Engineer: What surface of the target does the binder cover, and what are the sequences?

Analyst: Mainly a helix and a neighbouring strand of a SAF domain-containing protein from Lachnospiraceae. The structures and outcomes here are model predictions, so experiments might show something different.

Engineer: The target is MVLADDITKTDEVMDKYLNGYQVTSFAAESFPGGVNGSLRKGDIVNVYALDPATEVLTLMAENVYVADVYDNAGNKVSTPEEIATSFTIYVTDEEVEQINLAVVYGGVQMYLIVE

The starting minibinder is SPPPLEAEIVRVNASSLEVKDLAADLVRAVMRLIRESGQSEAVSFNVEMDGDDLIVHLTPYSDSPAARATFREGRRLVREFVRRARAVNAQ

Co-folded model of the target and the binder:
């Protein structure tokens, strides 16, 4: 039997995309130390950025599905030994804009959701 | 898949807050353009930081008339940003 929390998290991720999603990518160089290259296909993350005016971490995108990950050469990463430096993620239109804004100001941090 | 269409890729020093604010205006303008044109699957826009340099990518994935029009307007916005940012950096 699957725990209710596991089902709820899966439903939240799928519900987020019911009205469509975008596929976008960005390089990890703009948020060092967040996950240190360990993200893999199928991971779900929350994306935060430091608001430069207030210095408060602000949630930019919640329950972001990592669709694929790549190394510096653009090769798909699949093994634990490899370092993922860029990511293809599913985001809403609003989230794409927020992530781009967060990259501009720096201070992006990603928190892996482990269930 | 078809060969890539010509992308617009630019690099600008963005260490100053004034240039970062210009870049944020660019992000908002281009994302609005792509959304309002309905070309989210045909034109992508993203940014990355390489040290103090901001790298801006505007990439077309379709050469339909609508995608080309969206890409050209996005490219105009990117080039105006570069002009303004370089003027700030030269002060």
């Amino acid at each position: 039997m699957v725990l209710a929390d596991d089902i709820t998290k899966t439903d939240e991720v799928m519900d987020k995309y019911l009205n469509g999603y975008q596929v976008t990518s960005f390089a990890a160089e703009s948020f060092p130390g967040g996950v240190n290259g360990s993200l893999r296909k199928g991971d779900i993350v929350n994306v935060y950025a430091l608001d430069p005016a207030t210095e408060v971490l602000t949630l930019m995108a919640e329950n972001v599905y990592v669709a694929d990950v790549y190394d510096n050469a653009g090769n798909k990463v699949s093994t634990p030994e490899e370092i993922a430096t860029s990511f293809t993620i599913y985001v809403t239109d609003e989230e794409v804009e927020q992530i781009n804004l967060a990259v501009v100001y720096g201070g992006v941090q990603m928190y892996l959701i482990v269930e | 898949s078809p060969p890539p269409l010509e992308a617009e890729i630019v690099r600008v020093n963005a260490s100053s807050l004034e240039v970062k604010d210009l870049a944020a205006d660019l992000v908002r303008a281009v994302m609005r353009l792509i959304r309002e044109s309905g070309q989210s699957e045909a034109v992508s826009f993203n940014v990355e930081m390489d040290g103090d340099d901001l790298i801006v990518h505007l990439t077309p994935y379709s050469d339909s008339p609508a995608a080309r029009a969206t890409f050209r307007e996005g490219r105009r916005l990117v080039r105006e940003f570069v002009r303004r940012a370089r003027a700030v950096n030269a002060q």

How do they meet?

Analyst: The binder's first helix lies against the target helix, from Val96 to Tyr105. Its second strand makes backbone hydrogen bonds to target Asn100.

Engineer: Would E48Q, in that strand, loosen the binder's grip?

Analyst: No, the predicted grip tightens, and this becomes the baseline. Glutamate and glutamine both only graze target Val103. Removing a negative charge may suit this acidic target, though the contacts show no cause.

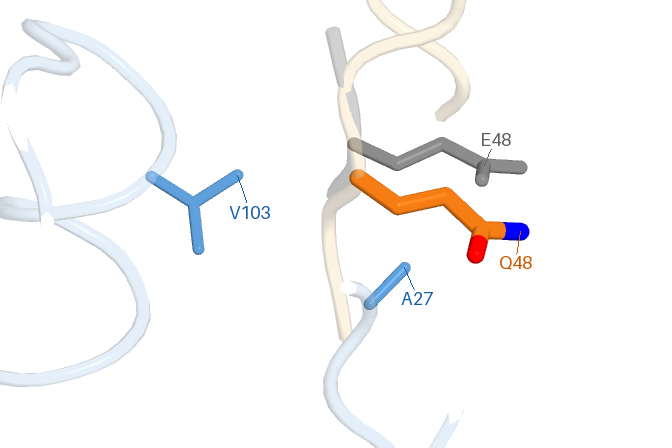
E48Q near target Ala27 and Val103, with the old side chain gray, the new one orange and target residues blue. Throughout, dashed lines are the polar contacts of just the one model drawn; the description keeps to bonds found in a majority of the models.

Engineer: Is N46Q, in the same strand, worth keeping?

Analyst: Not especially; predicted binding barely changes. The longer amide keeps the hydrogen bonds to target Ser25 but loses the one to Thr24.

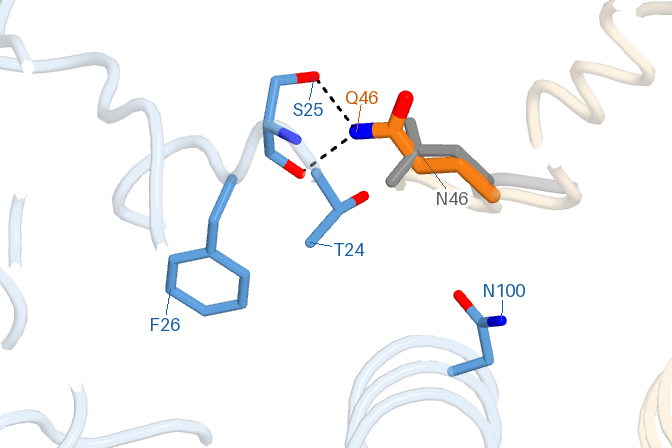
N46Q with target Thr24, Ser25 and Asn100.

Engineer: Good or bad for binding: V19E/D21E, in the first helix?

Analyst: Good, by prediction, and both join the baseline. Position 19 has no steady target contact either way. Position 21 trades its hydrogen bond to target Tyr105 for a light touch on Ala53. Binder Lys20 and Ala24 stop packing against Tyr105, while Leu17 gains target Pro52 and Ala53, and Lys20 gains Pro52. Engaging that loop may help, but neither replacement can be credited alone.

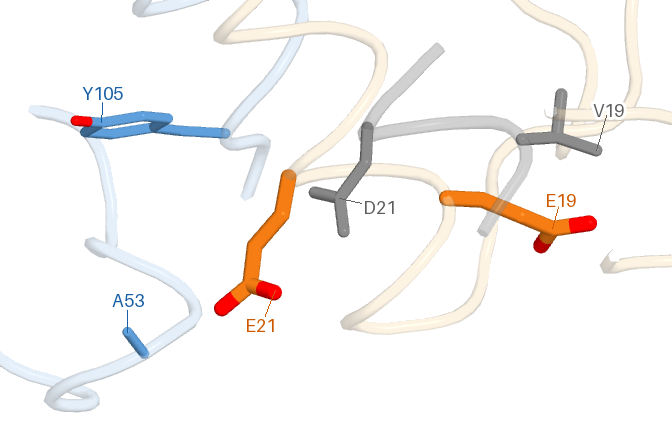
V19E/D21E with target Ala53 and Tyr105.

Engineer: Is M31Q/S40G, in the first helix and a loop, a weaker or stronger partner?

Analyst: Apparently neither, as modelled. Gln31 keeps methionine's contact with target Glu97 but loses Val96, and Gly40 gives up a faint touch on Asp93.

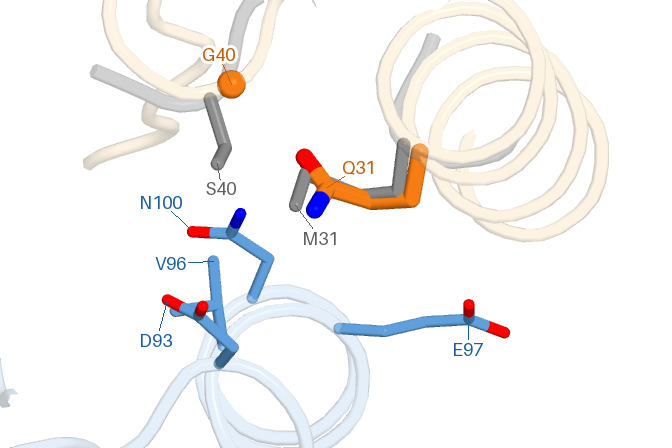
M31Q/S40G with target Asp93, Val96 and Glu97.

Engineer: Would F45W, in the second strand, lose grip?

Analyst: Yes, the predicted grip loosens sharply. Binder positions 45 and 47 both lose their backbone hydrogen bonds to target Asn100. The larger ring probably pushes the strand out of place.

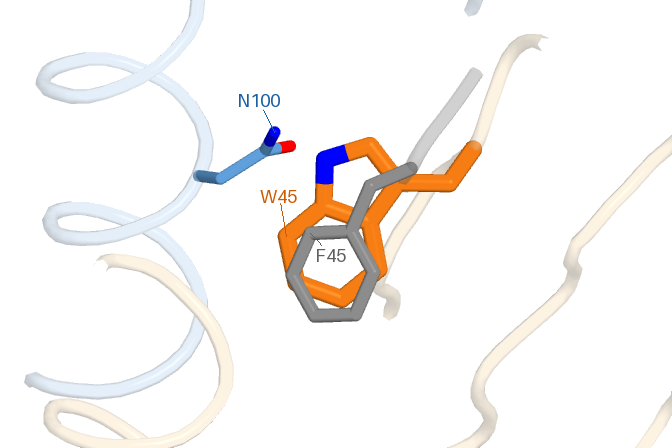
F45W beside target Asn100.

Engineer: Would V47Y be worth adopting?

Analyst: No, predicted binding declines steeply. Val47 nestles against target Asn100 and Val103, whereas the tyrosine variant has no reliable bound arrangement. Crowding is plausible, but its contacts are unknown.

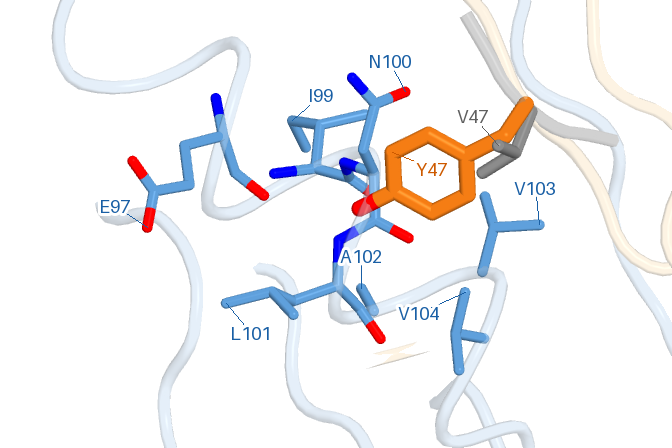
V47Y laid onto the earlier design's pose, with target Asn100, Val103 and Val104.

Engineer: Is N46H good or bad for binding?

Analyst: Neither, the predictions say. Histidine loses the hydrogen bond to target Thr24 and only brushes Asn100, so that bond again seems dispensable.

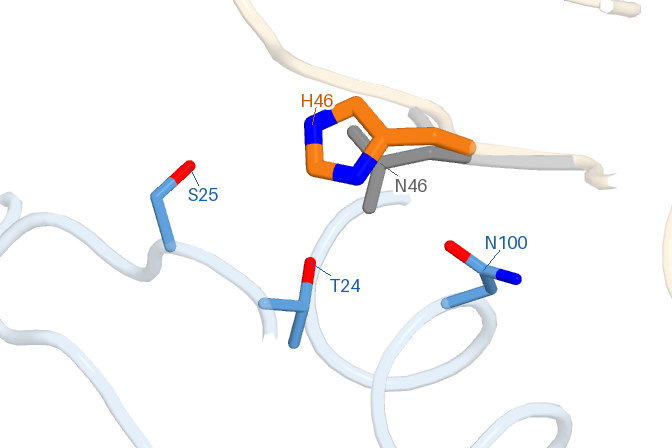
N46H with target Thr24, Ser25 and Asn100.

Engineer: Does K20S/V47M make a weaker or stronger partner?

Analyst: Much weaker, it appears from the model. Lys20 lies against target Pro52 and hydrogen-bonds to the backbone of Val104 and Tyr105; short serine loses all that, and binder Leu17 leaves the loop. Met47 keeps its backbone bond but moves its packing from Asn100 and Val103 to Val104. Either replacement could be responsible.

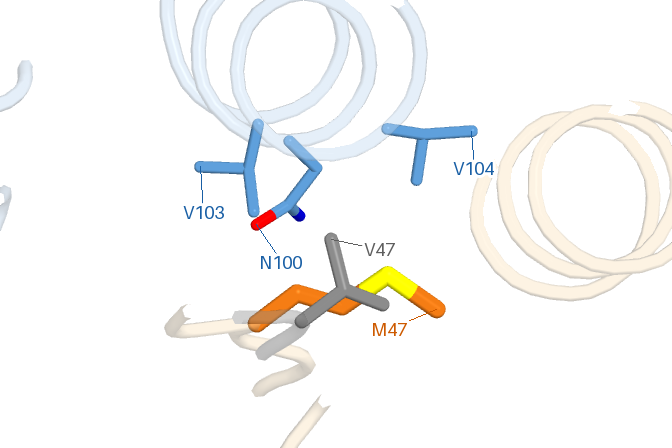
V47M with target Asn100, Val103 and Val104.

Engineer: Would R35T/N46F, in the first helix and second strand, lose grip?

Analyst: No, the computed grip stays about the same. Thr35 loses arginine's salt bridge to target Glu97, while Phe46 exchanges a hydrogen bond for packing on Gln22, Thr24, Val91 and Val96. The ring may offset the loss, or the bridge may matter little.

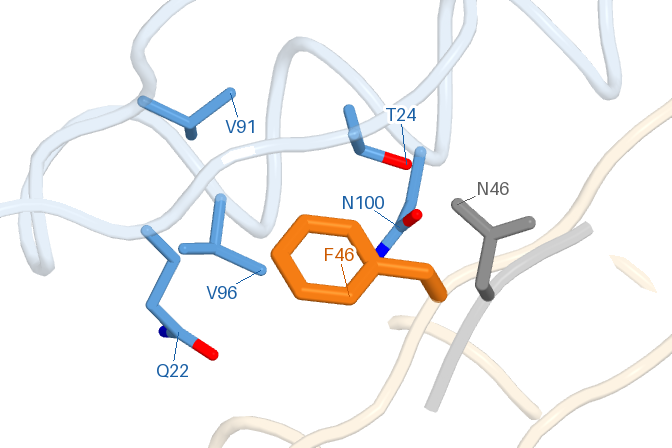
N46F with target Gln22, Thr24, Val91 and Val96.

Engineer: Is L54A, in the third strand, worth keeping?

Analyst: No, predicted binding declines. Leucine reaches target Val104 and alanine cannot. Binder Val47 switches its packing from Asn100 to Val104, perhaps shifting toward the hydrophobic gap.

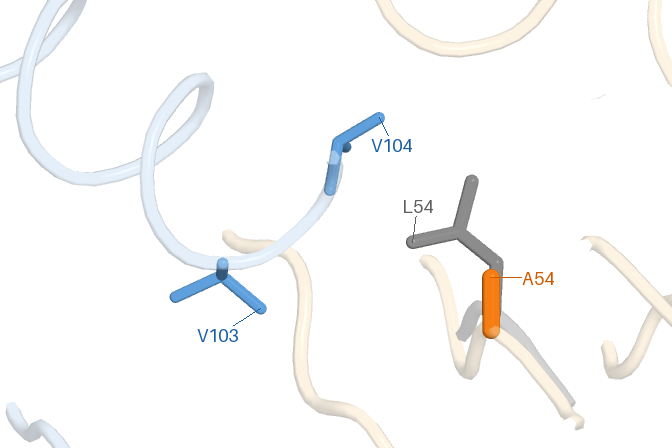
L54A with target Val103 and Val104.

Engineer: Good or bad: K20W/R35N?

Analyst: Very bad for predicted binding. Trp20 rests on target Val104 but loses lysine's backbone bonds and Pro52 contact, and binder Leu17 again leaves the loop. Asn35 loses the salt bridge. Since an earlier variant tolerates losing that bridge, position 20 is the likelier cause, though it is not isolated.

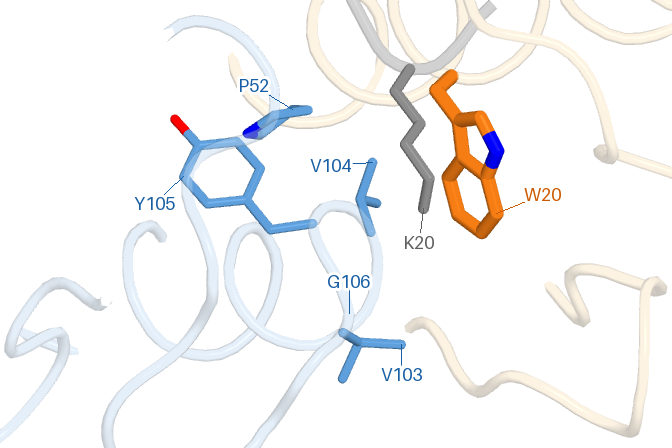
K20W with target Pro52, Val104 and Tyr105.

Engineer: Is A24F/V47L, in the first helix and second strand, weaker or stronger?

Analyst: Weaker, as modelled. Where alanine makes only glancing contact, Phe24 packs against target Pro52, Leu101, Val104 and Tyr105. Leu47 keeps valine's contacts, but binder Lys20 loses its bond to the Tyr105 backbone. The added bulk may disturb a close fit.

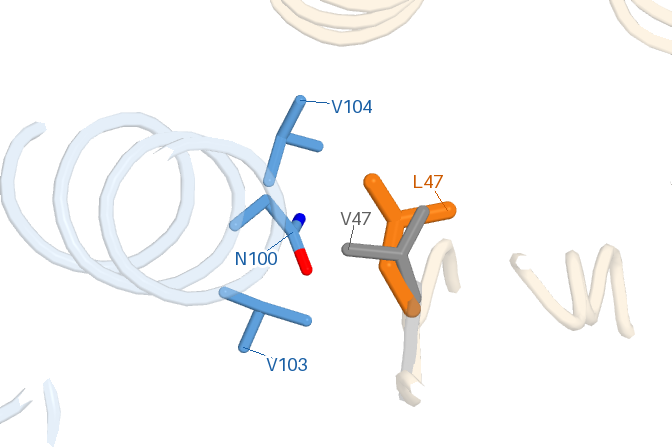
V47L with target Asn100, Val103 and Val104.

Engineer: Would K20N/A23G, both in the first helix, loosen the grip?

Analyst: Yes, the predicted grip loosens. Asn20 loses lysine's backbone bonds, Gly23 lacks the methyl that packs on target Val104, and binder Leu17 loses Pro52 and Ala53. Glycine may also destabilize the helix.

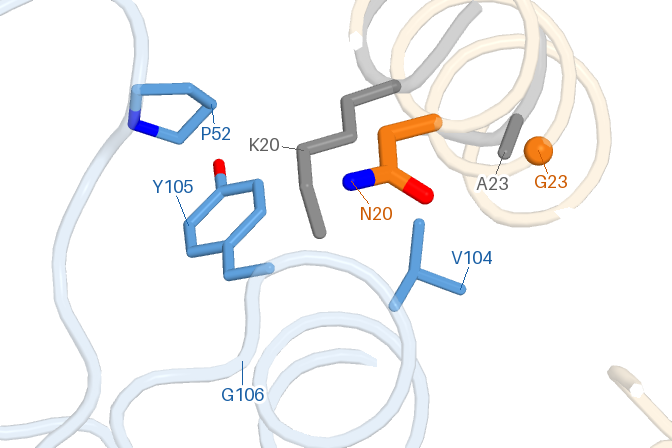
K20N/A23G with target Pro52, Val104 and Tyr105.

Engineer: Is P60L/A66E, in the third strand and second helix, worth adopting?

Analyst: Not especially; computed binding hardly moves. Neither position has steady contact with the target, before or after.

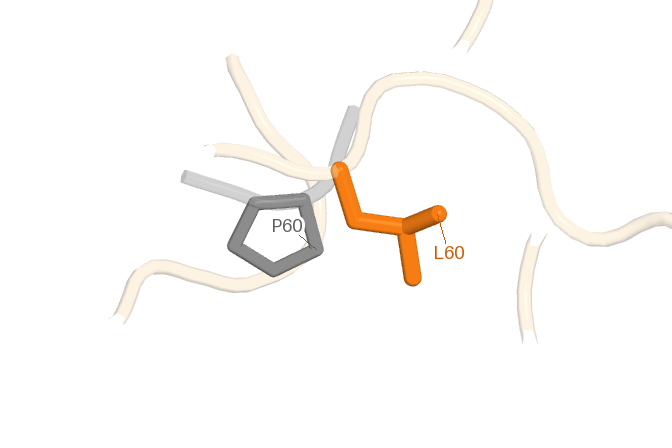
P60L, with no target residue close enough to draw.

Engineer: Good or bad for binding: A24E/R35Y?

Analyst: Bad, by prediction. Glu24 presses on target Leu101 and Tyr105, putting a charge against largely hydrophobic surface, which may be costly. Tyr35 loses the salt bridge to Glu97, although binder Arg28 forms one instead.

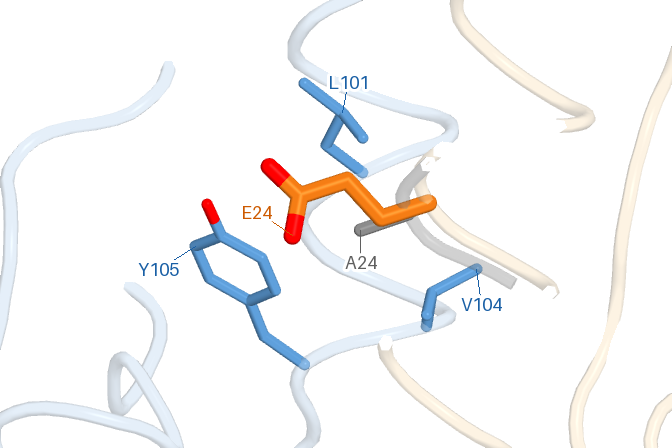
A24E with target Leu101, Val104 and Tyr105.

Engineer: Is R28F/R35H, both in the first helix, a weaker or stronger partner?

Analyst: Far weaker, in the model. Phe28 keeps arginine's packing on target Leu101 and adds Glu97, but His35 loses the salt bridge. Removing both arginines near that acidic residue may explain the drop, though their effects cannot be separated.

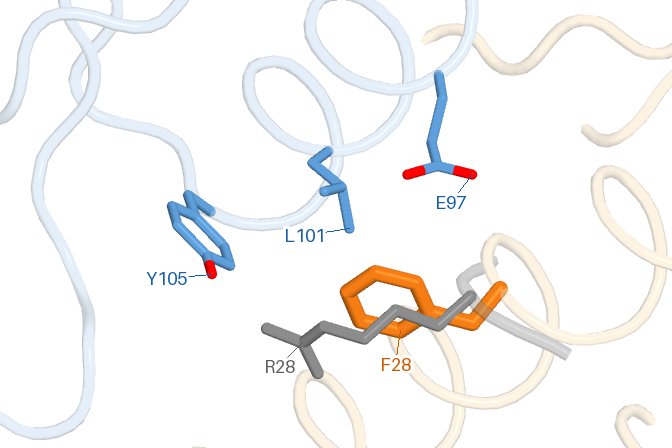
R28F with target Glu97, Leu101 and Tyr105.

Engineer: Would A23P/L54I lose grip?

Analyst: Yes, the predicted grip weakens. Pro23 still packs on target Val104, but Ile54 hardly reaches it. Binder Leu17 and Lys20 lose contact with the Pro52 loop, possibly because proline distorts their helix.

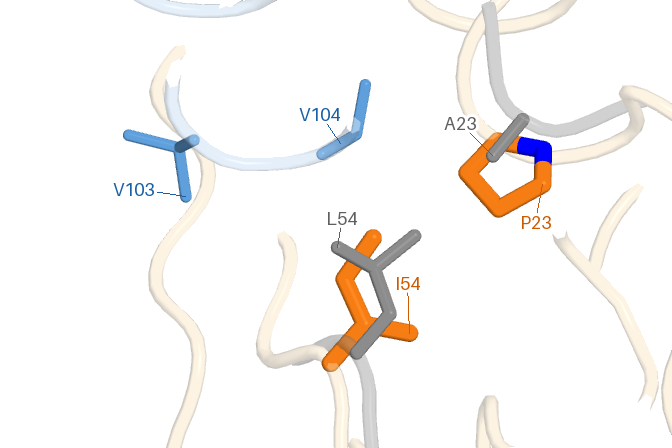
A23P/L54I with target Val103 and Val104.

Engineer: Is S44R/M49R, both in the second strand, worth keeping?

Analyst: Yes, predicted binding improves, and both enter the baseline. Arg44 reaches target Gln22, where serine has no steady contact. Arg49 trades methionine's packing on Val103 for hydrogen bonds to the backbone of Val103 and Val104, plus contact with Gly106. Exposed carbonyls at a helix end suit a positive side chain, though the credit belongs to the pair. Binder Lys20 loses its Val104 bond, while Leu54 gains packing on Val103.

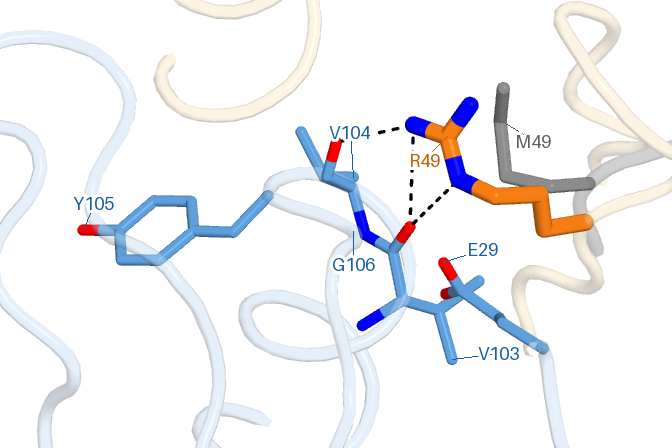
M49R with target Val103, Val104 and Gly106.

Engineer: Which design comes out best overall?

Analyst: The one carrying V19E/D21E/S44R/E48Q/M49R. Its predicted binding is far better than the start's, and its interface is modelled with confidence.

Its sequence is SPPPLEAEIVRVNASSLEEKELAADLVRAVMRLIRESGQSEAVRFNVQRDGDDLIVHLTPYSDSPAARATFREGRRLVREFVRRARAVNAQ

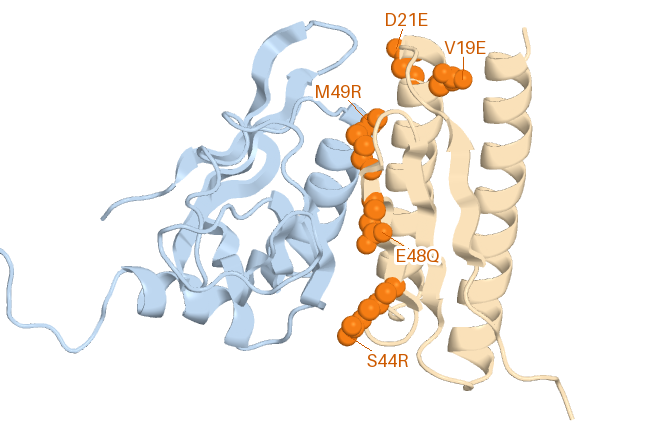
The final complex, with the target pale blue, the binder pale orange and side chains that differ from the start as orange spheres.

Engineer: So what does this target want from a binder?

Analyst: The predictions favor a strand whose backbone bonds to target Asn100, with phenylalanine at binder position 45 and compact valine at 47. They favor hydrophobic cover for target Val103 and Val104, including binder Leu54, and Leu17 against the Pro52 loop. Long, positive Lys20 and Arg49 appear to suit the backbone at the target helix's end. Neutral Gln48 is preferred to glutamate, and keeping an arginine near target Glu97 looks prudent. Glu19, Glu21 and Arg44 are supported only as members of pairs, while position 46 is tolerant.

They disfavor bigger rings at 45, tyrosine at 47 and shrinking 54. With less certainty, because these come in pairs, they also disfavor replacing Lys20, glycine or proline at 23, and bulk or charge at 24.